# Nanobody design against an integrase DNA-binding domain

The target is an integrase DNA-binding domain-containing protein from Morganellaceae.

Target sequence: MAITDSWLRSTNGKPQEKMVTKSDRDGLSVRVTPKGKIIFQLRYRWNGKGDRIDIGTYPVTSLKDTRDSVTFYRGELEQHRNPKIVKRVRKEFALRAVTVETLIRE

Starting nanobody, numbered sequentially along the chain: QVQLQESGGGLVQPGGSLRLSCAASGSIGYIISMGWYRQTPGNQRELVATITSRGITDYADSLKGRFTISRENAENTVYLQMNSLKPEDTAIYYCKYFYFDGLGTTAPYWGQGTQVTVSS

Backbone model:
Amino acid sequence: MAITDSWLRSTNGKPQEKMVTKSDRDGLSVRVTPKGKIIFQLRYRWNGKGDRIDIGTYPVTSLKDTRDSVTFYRGELEQHRNPKIVKRVRKEFALRAVTVETLIRE
Amino acid sequence: QVQLQESGGGLVQPGGSLRLSCAASGSIGYIISMGWYRQTPGNQRELVATITSRGITDYADSLKGRFTISRENAENTVYLQMNSLKPEDTAIYYCKYFYFDGLGTTAPYWGQGTQVTVSS
């Protein structure tokens, strides 16, 4: 069962009685909060255990961008890198790069 | 932060070719994908083509075979080769980069667009 842009548009911001989860291919899933907030997640297995990471929130993160992220992280899995760690490292690298650029420009 | 410079647009006759380019500069984290979208007046932007950092391409079905996306890794530059152009390809073409931002989340960034006009 695939997530579509139509479904996302119709669901975004709509009250739900309870949290709803909808699965897609490649480990992508969507969580919809009772207030209608749409959160994209990647589910995957690491050393025999299931795990997950947050990818982004619709519509700031589009479905297309989300699928590109999934493809990126699945490539990291093929290289034996844990998506959870990759996400953390990328955050730390981005913060350091901004700091260096700021100092150089002074 | 990220600055995108689009080039290569213009006026061309039906059947002709154009090559669009988009270069990213500035301090960015990791670019997940780069691509092109297009928009006609009164319509939403539509996907033309994307290419990931690992070279995986994605094309709008109607454009497959006529358009080719490519990238130059060292320059963070993405290209769109457009062949066999038709009047319906007339649109503003937007470059888009999707990357890890300074908050450690993923974020899209758009260029300002370049006009492509296909007219006899």

All structures and binding outcomes here are computed, and none has been tested experimentally.

## 1. p.Ile32Asn + p.Asp58Gln

The binder's Ile32, in CDR1, rests against target Asp68, and its Asp58, in CDR2, forms a salt bridge with target Lys64. Replacing both with amides reduces predicted binding relative to the starting design. No reliable pose emerges. Lost hydrophobic packing or lost charge could be responsible.

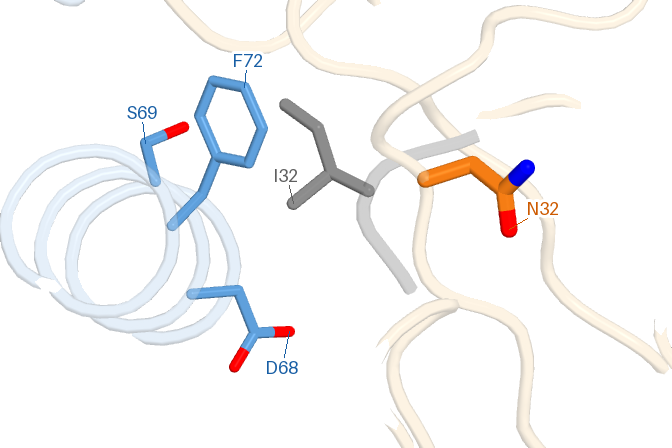
Overlay of p.Ile32Asn on the earlier pose near target Asp68, Ser69 and Phe72, with the old side chain gray, the new one orange and target residues blue. Each close-up shows one of several predicted models, with close polar atoms joined by dashes; some don't hold up in repeat predictions, and the text doesn't count them.

## 2. p.Ile32Val + p.Phe98Trp

This mutant shortens binder Ile32, beside target Asp68, and enlarges CDR3's Phe98, which lies against target Asp65. Predicted affinity falls sharply, and the pose is uncertain. Valine may leave a gap and tryptophan may crowd the target helix, but this mutant alone cannot separate the effects.

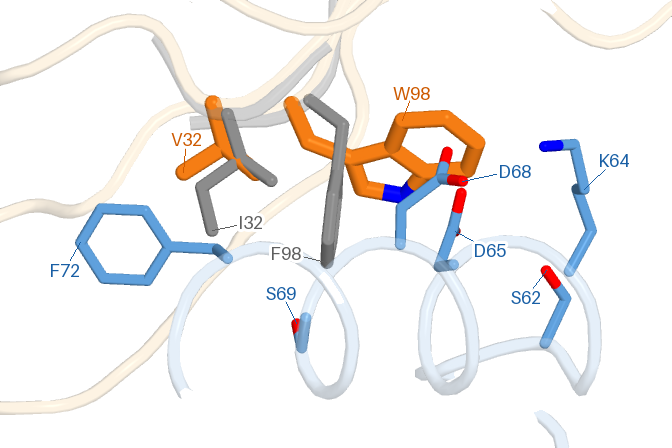
Overlay of p.Ile32Val + p.Phe98Trp on the earlier pose, near target Lys64, Asp65, Asp68 and Phe72.

## 3. p.Arg54Leu

In CDR2, Arg54 touches target Gly75 and pairs with Glu76, while sitting near the target's like-charged Arg81. With leucine, the modelled interface deteriorates and no dependable pose is found. Leucine removes the repulsion but offers Glu76 no polar partner, which probably costs more.

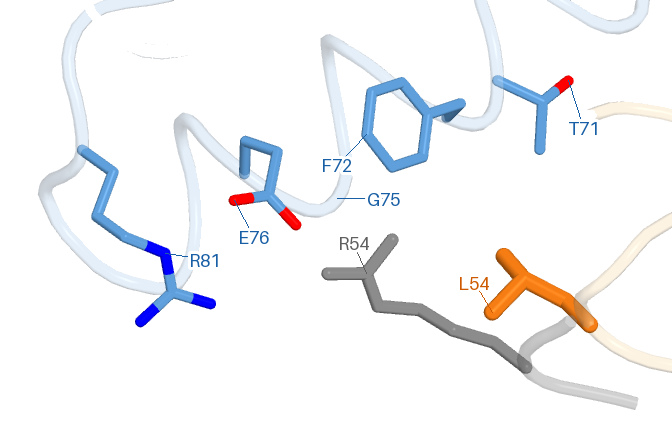
The p.Arg54Leu change beside target Gly75, Glu76 and Arg81.

## 4. p.Ile32Val

Binder Ile32, against target Asp68, now loses a single methyl group with nothing else altered. This is expected to reduce affinity. The pose is unresolved, but isoleucine's extra reach seems useful. Mutant 2 fares worse still, suggesting that its tryptophan adds a penalty.

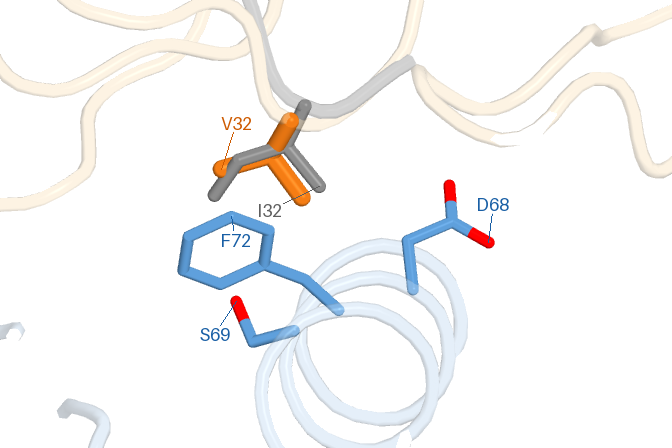
The p.Ile32Val change near target Asp68, Ser69 and Phe72.

## 5. p.Lys96Thr

Lys96, at the base of CDR3, makes a salt bridge with target Asp65. Threonine greatly reduces predicted binding and leaves the binder's placement in doubt. Short and neutral, it presumably cannot reach the carboxylate or balance its charge.

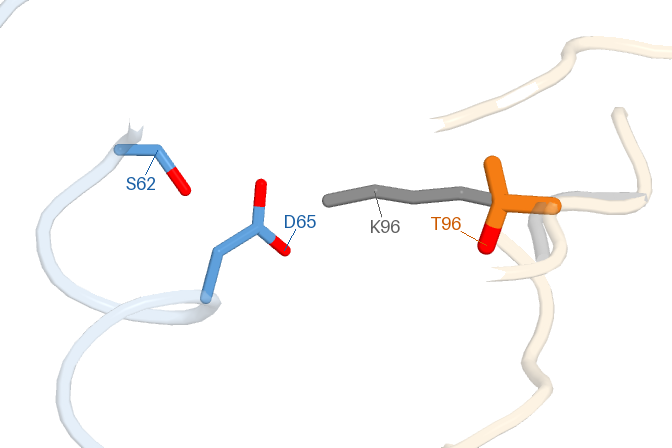
Overlay of p.Lys96Thr on the earlier pose, near target Ser62 and Asp65.

## 6. p.Ile32Lys

Here a positive side chain replaces binder Ile32 next to the target's acidic Asp68. The modelled interface deteriorates badly, with no convincing pose. A nearby opposite charge does not guarantee a salt bridge: the site probably needs nonpolar packing, and burying a charge is costly.

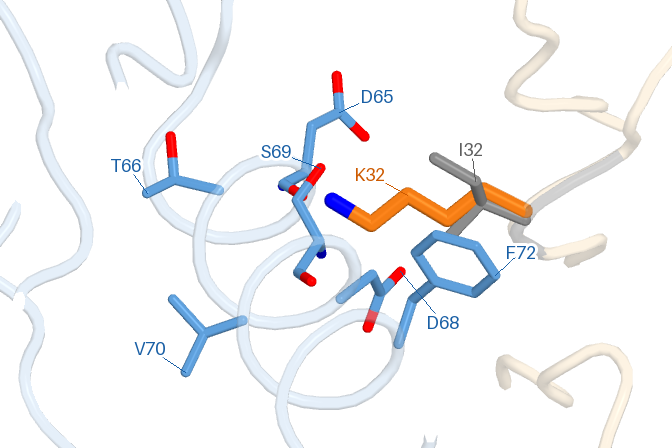
Overlay of p.Ile32Lys on the earlier pose, near target Asp65, Asp68, Ser69 and Phe72.

## 7. p.Thr50Glu

CDR2's Thr50 both touches and hydrogen-bonds to target Lys64. Predicted affinity falls with glutamate, and the new contacts cannot be assigned reliably. Glutamate could attract the lysine, but it may be too long here or be repelled by target Asp68.

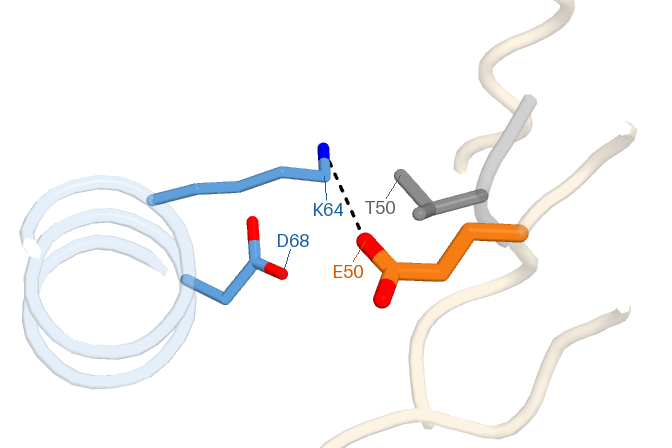
The p.Thr50Glu change beside target Lys64 and Asp68.

## 8. p.Gly102Leu

Gly102 in CDR3 only grazes the target's Ala94, Leu95 and Val98. Leucine leaves predicted binding essentially unchanged, so the change is not kept. It does settle against target Val98, but this apparently peripheral contact seems to add little.

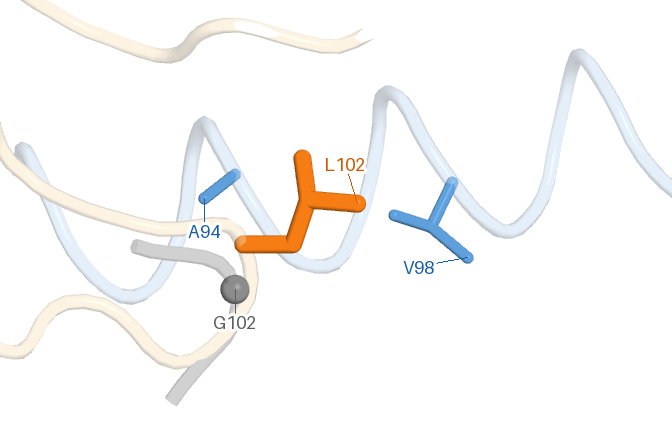
The p.Gly102Leu change near target Ala94 and Val98.

## 9. p.Phe100Met

CDR3's Phe100 lies against target Phe72 and Arg90. Methionine is expected to reduce affinity, and its pose is uncertain. Although hydrophobic, a flexible chain probably cannot replace a flat ring against aromatic and arginine side chains.

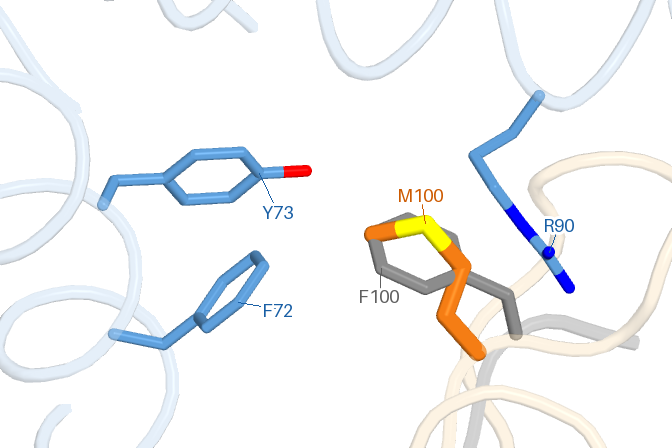
The p.Phe100Met change among target Phe72, Tyr73 and Arg90.

## 10. p.Asp58Tyr

Binder Asp58, the salt-bridge partner of target Lys64, becomes a neutral aromatic residue. Predicted binding is reduced, without a trustworthy pose. Together with mutant 1, this suggests that the negative charge matters here.

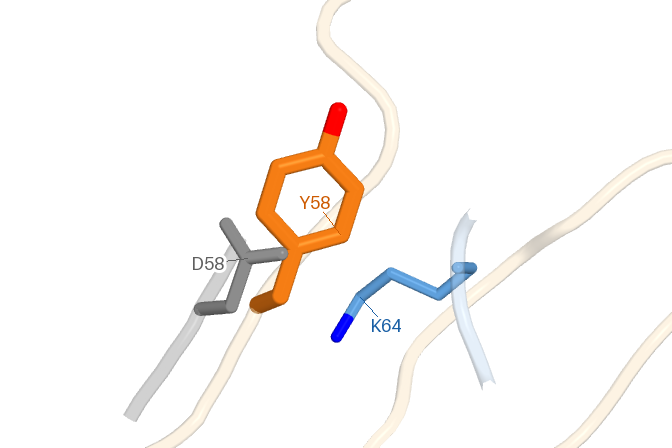
The p.Asp58Tyr change beside target Lys64.

## 11. p.Tyr30Arg + p.Ile32Met

Both changes lie in CDR1, where Tyr30 contacts target Phe72 and Arg90, and Ile32 contacts target Asp68. The modelled interface deteriorates and the pose is unclear. Arginine may repel Arg90, and methionine lacks isoleucine's branched shape, but neither can be blamed individually.

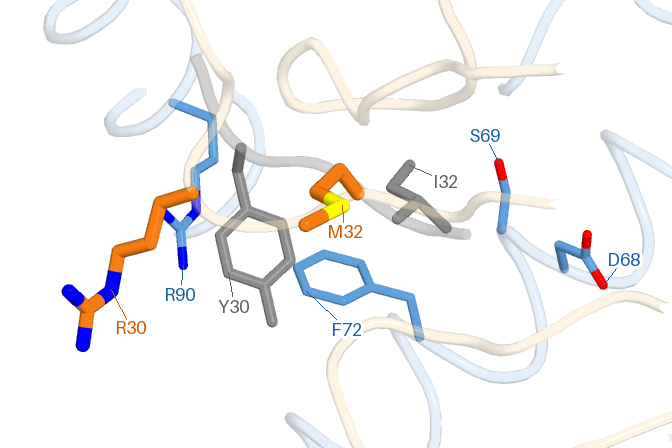
Overlay of p.Tyr30Arg + p.Ile32Met on the earlier pose, near target Asp68, Phe72 and Arg90.

## 12. p.Gly104Ser

Gly104 in CDR3 makes only glancing contact with target Lys91. With serine, predicted affinity falls and no reliable pose remains. The contacts do not explain this, though the loop may need glycine's backbone freedom.

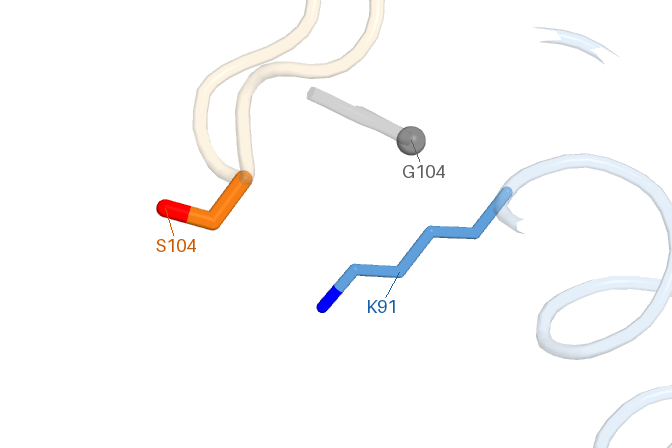
Overlay of p.Gly104Ser on the earlier pose, near target Lys91.

## 13. p.Ser33Asp

CDR1's Ser33 sits against target Asp68 and hydrogen-bonds to it. Aspartate is expected to reduce affinity severely. The pose is uncertain, but replacing a hydrogen-bond donor with a carboxylate would likely force like charges together.

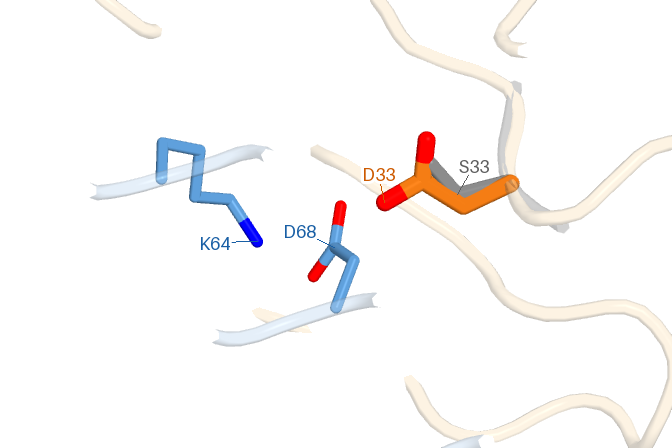
Overlay of p.Ser33Asp on the earlier pose, near target Lys64 and Asp68.

## 14. p.Thr52Val

Thr52 in CDR2 has no consistent contact with the target, and valine swaps its hydroxyl for a methyl group. Predicted binding is improved, and this mutant replaces the starting sequence as the best design so far.

Val52 nestles against target Asp68, Thr71 and Phe72. Binder Ile32 trades its contact with Asp68 for one with Phe72, and binder Ile56 gains contact with Thr71. A nonpolar group of similar shape probably lets this cluster close against the helix without burying a hydroxyl.

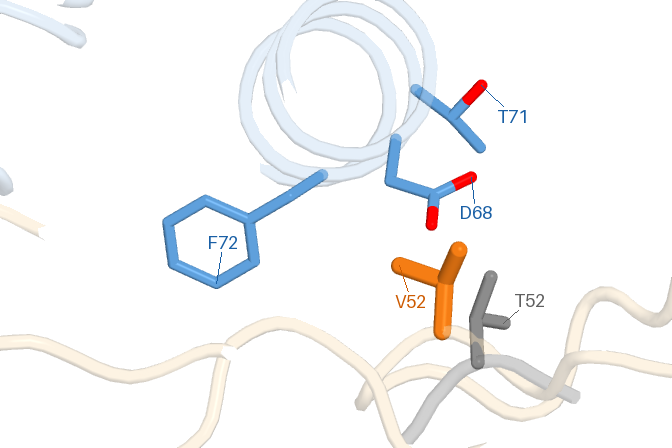
The p.Thr52Val change beside target Asp68, Thr71 and Phe72.

## 15. p.Ile32Val

With Val52 in place, binder Ile32 now rests on target Phe72 and is shortened again. Predicted affinity falls relative to the best design so far, so isoleucine stays. Valine still reaches Phe72, but binder Thr106 loses a hydrogen bond to the backbone of target Ile55. Looser packing is plausible, although the contacts do not explain that distant loss.

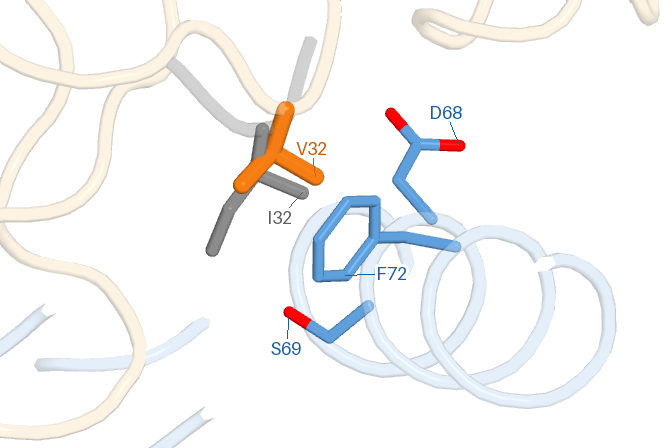
The p.Ile32Val change near target Asp68, Ser69 and Phe72.

## 16. p.Arg54His

Binder Arg54 still touches target Gly75, pairs with Glu76 and lies close to Arg81. With histidine, the modelled interface improves, and the change joins Val52 in the best design so far.

His54 lies against target Phe72 and Gly75, hydrogen-bonding to Glu76 and the Phe72 backbone. Unlike leucine, it keeps a polar link to Glu76, and being mostly neutral, it probably eases repulsion from Arg81. Binder Thr106 loses its bond to target Ile55 here too, so that loss alone is unlikely to explain mutant 15.

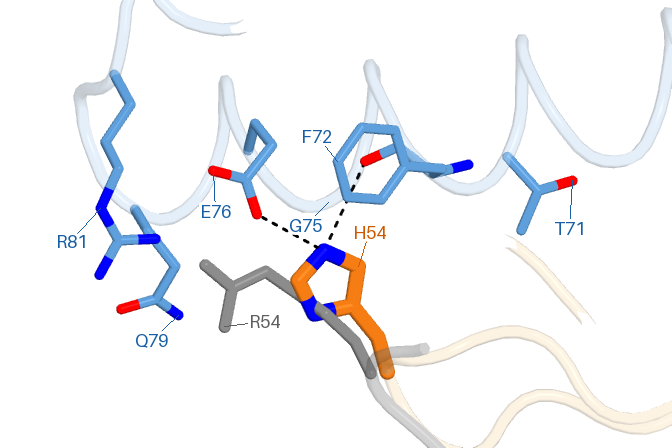
The p.Arg54His change among target Phe72, Gly75, Glu76 and Arg81.

## 17. p.Phe98Leu + p.Thr105Asn

In CDR3, Phe98 lies against target Asp65, while Thr105 has no lasting target contact. Changing both is expected to enhance affinity greatly, and both changes are kept.

Leu98 retains the Asp65 contact, and Asn105 meets the target strand at Ile55 and Gly56. Binder Thr106 now forms a backbone-to-backbone hydrogen bond with Ile55, and both touches target Thr61 and bonds to it through the backbone. The loop seems to settle along the strand, but the gain cannot be credited to either change alone.

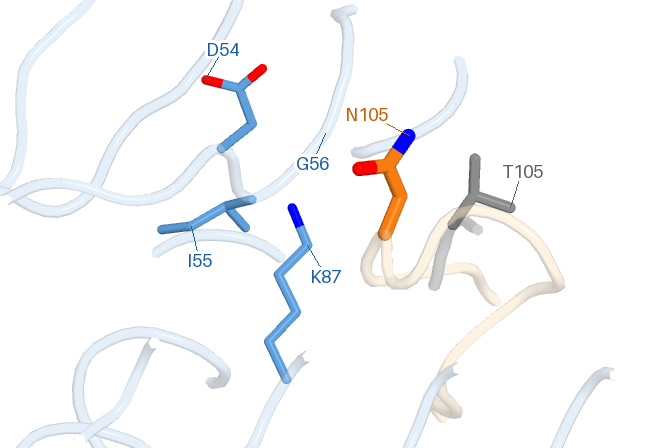
The p.Thr105Asn change near target Asp54, Ile55, Gly56 and Lys87.

## What this target wants from a binder

The best design overall carries p.Thr52Val + p.Arg54His + p.Phe98Leu + p.Thr105Asn. Its interface is confidently modelled, and its predicted binding is greatly improved over the start.

Final sequence: QVQLQESGGGLVQPGGSLRLSCAASGSIGYIISMGWYRQTPGNQRELVATIVSHGITDYADSLKGRFTISRENAENTVYLQMNSLKPEDTAIYYCKYLYFDGLGNTAPYWGQGTQVTVSS

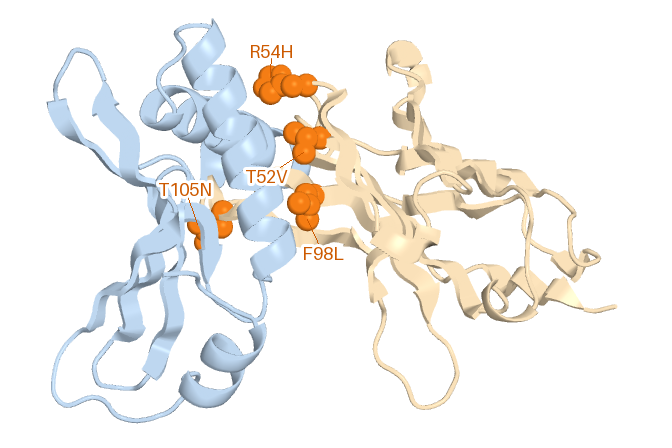
The final complex, with the target pale blue, the binder pale orange and the side chains that differ from the start as orange spheres.

The predictions favor a hydrophobic cluster around target Phe72, built from binder Tyr30, Ile32, Val52 and Phe100, with the aromatic rings also meeting target Arg90. Isoleucine outperforms valine and lysine at binder position 32, and phenylalanine outperforms methionine at 100.

Along the same target helix, they favor matched polar partners from the binder: Asp58 and the small Thr50 for Lys64, Lys96 for Asp65, Ser33 for Asp68, and His54 for Glu76. In CDR3, they favor Leu98 and Asn105 together, with Thr106 bonding to the target's Ile55 backbone.

The models argue against acids at binder positions 33 and 50, a purely nonpolar residue at 54, and removing the charges at 58 or 96. Tryptophan at 98 looks unfavorable, and Gly104 is best left alone. Added charge near a target counter-charge helps neither at 32 nor at 50, so the predictions favor side chains whose size and shape fit as well as their chemistry.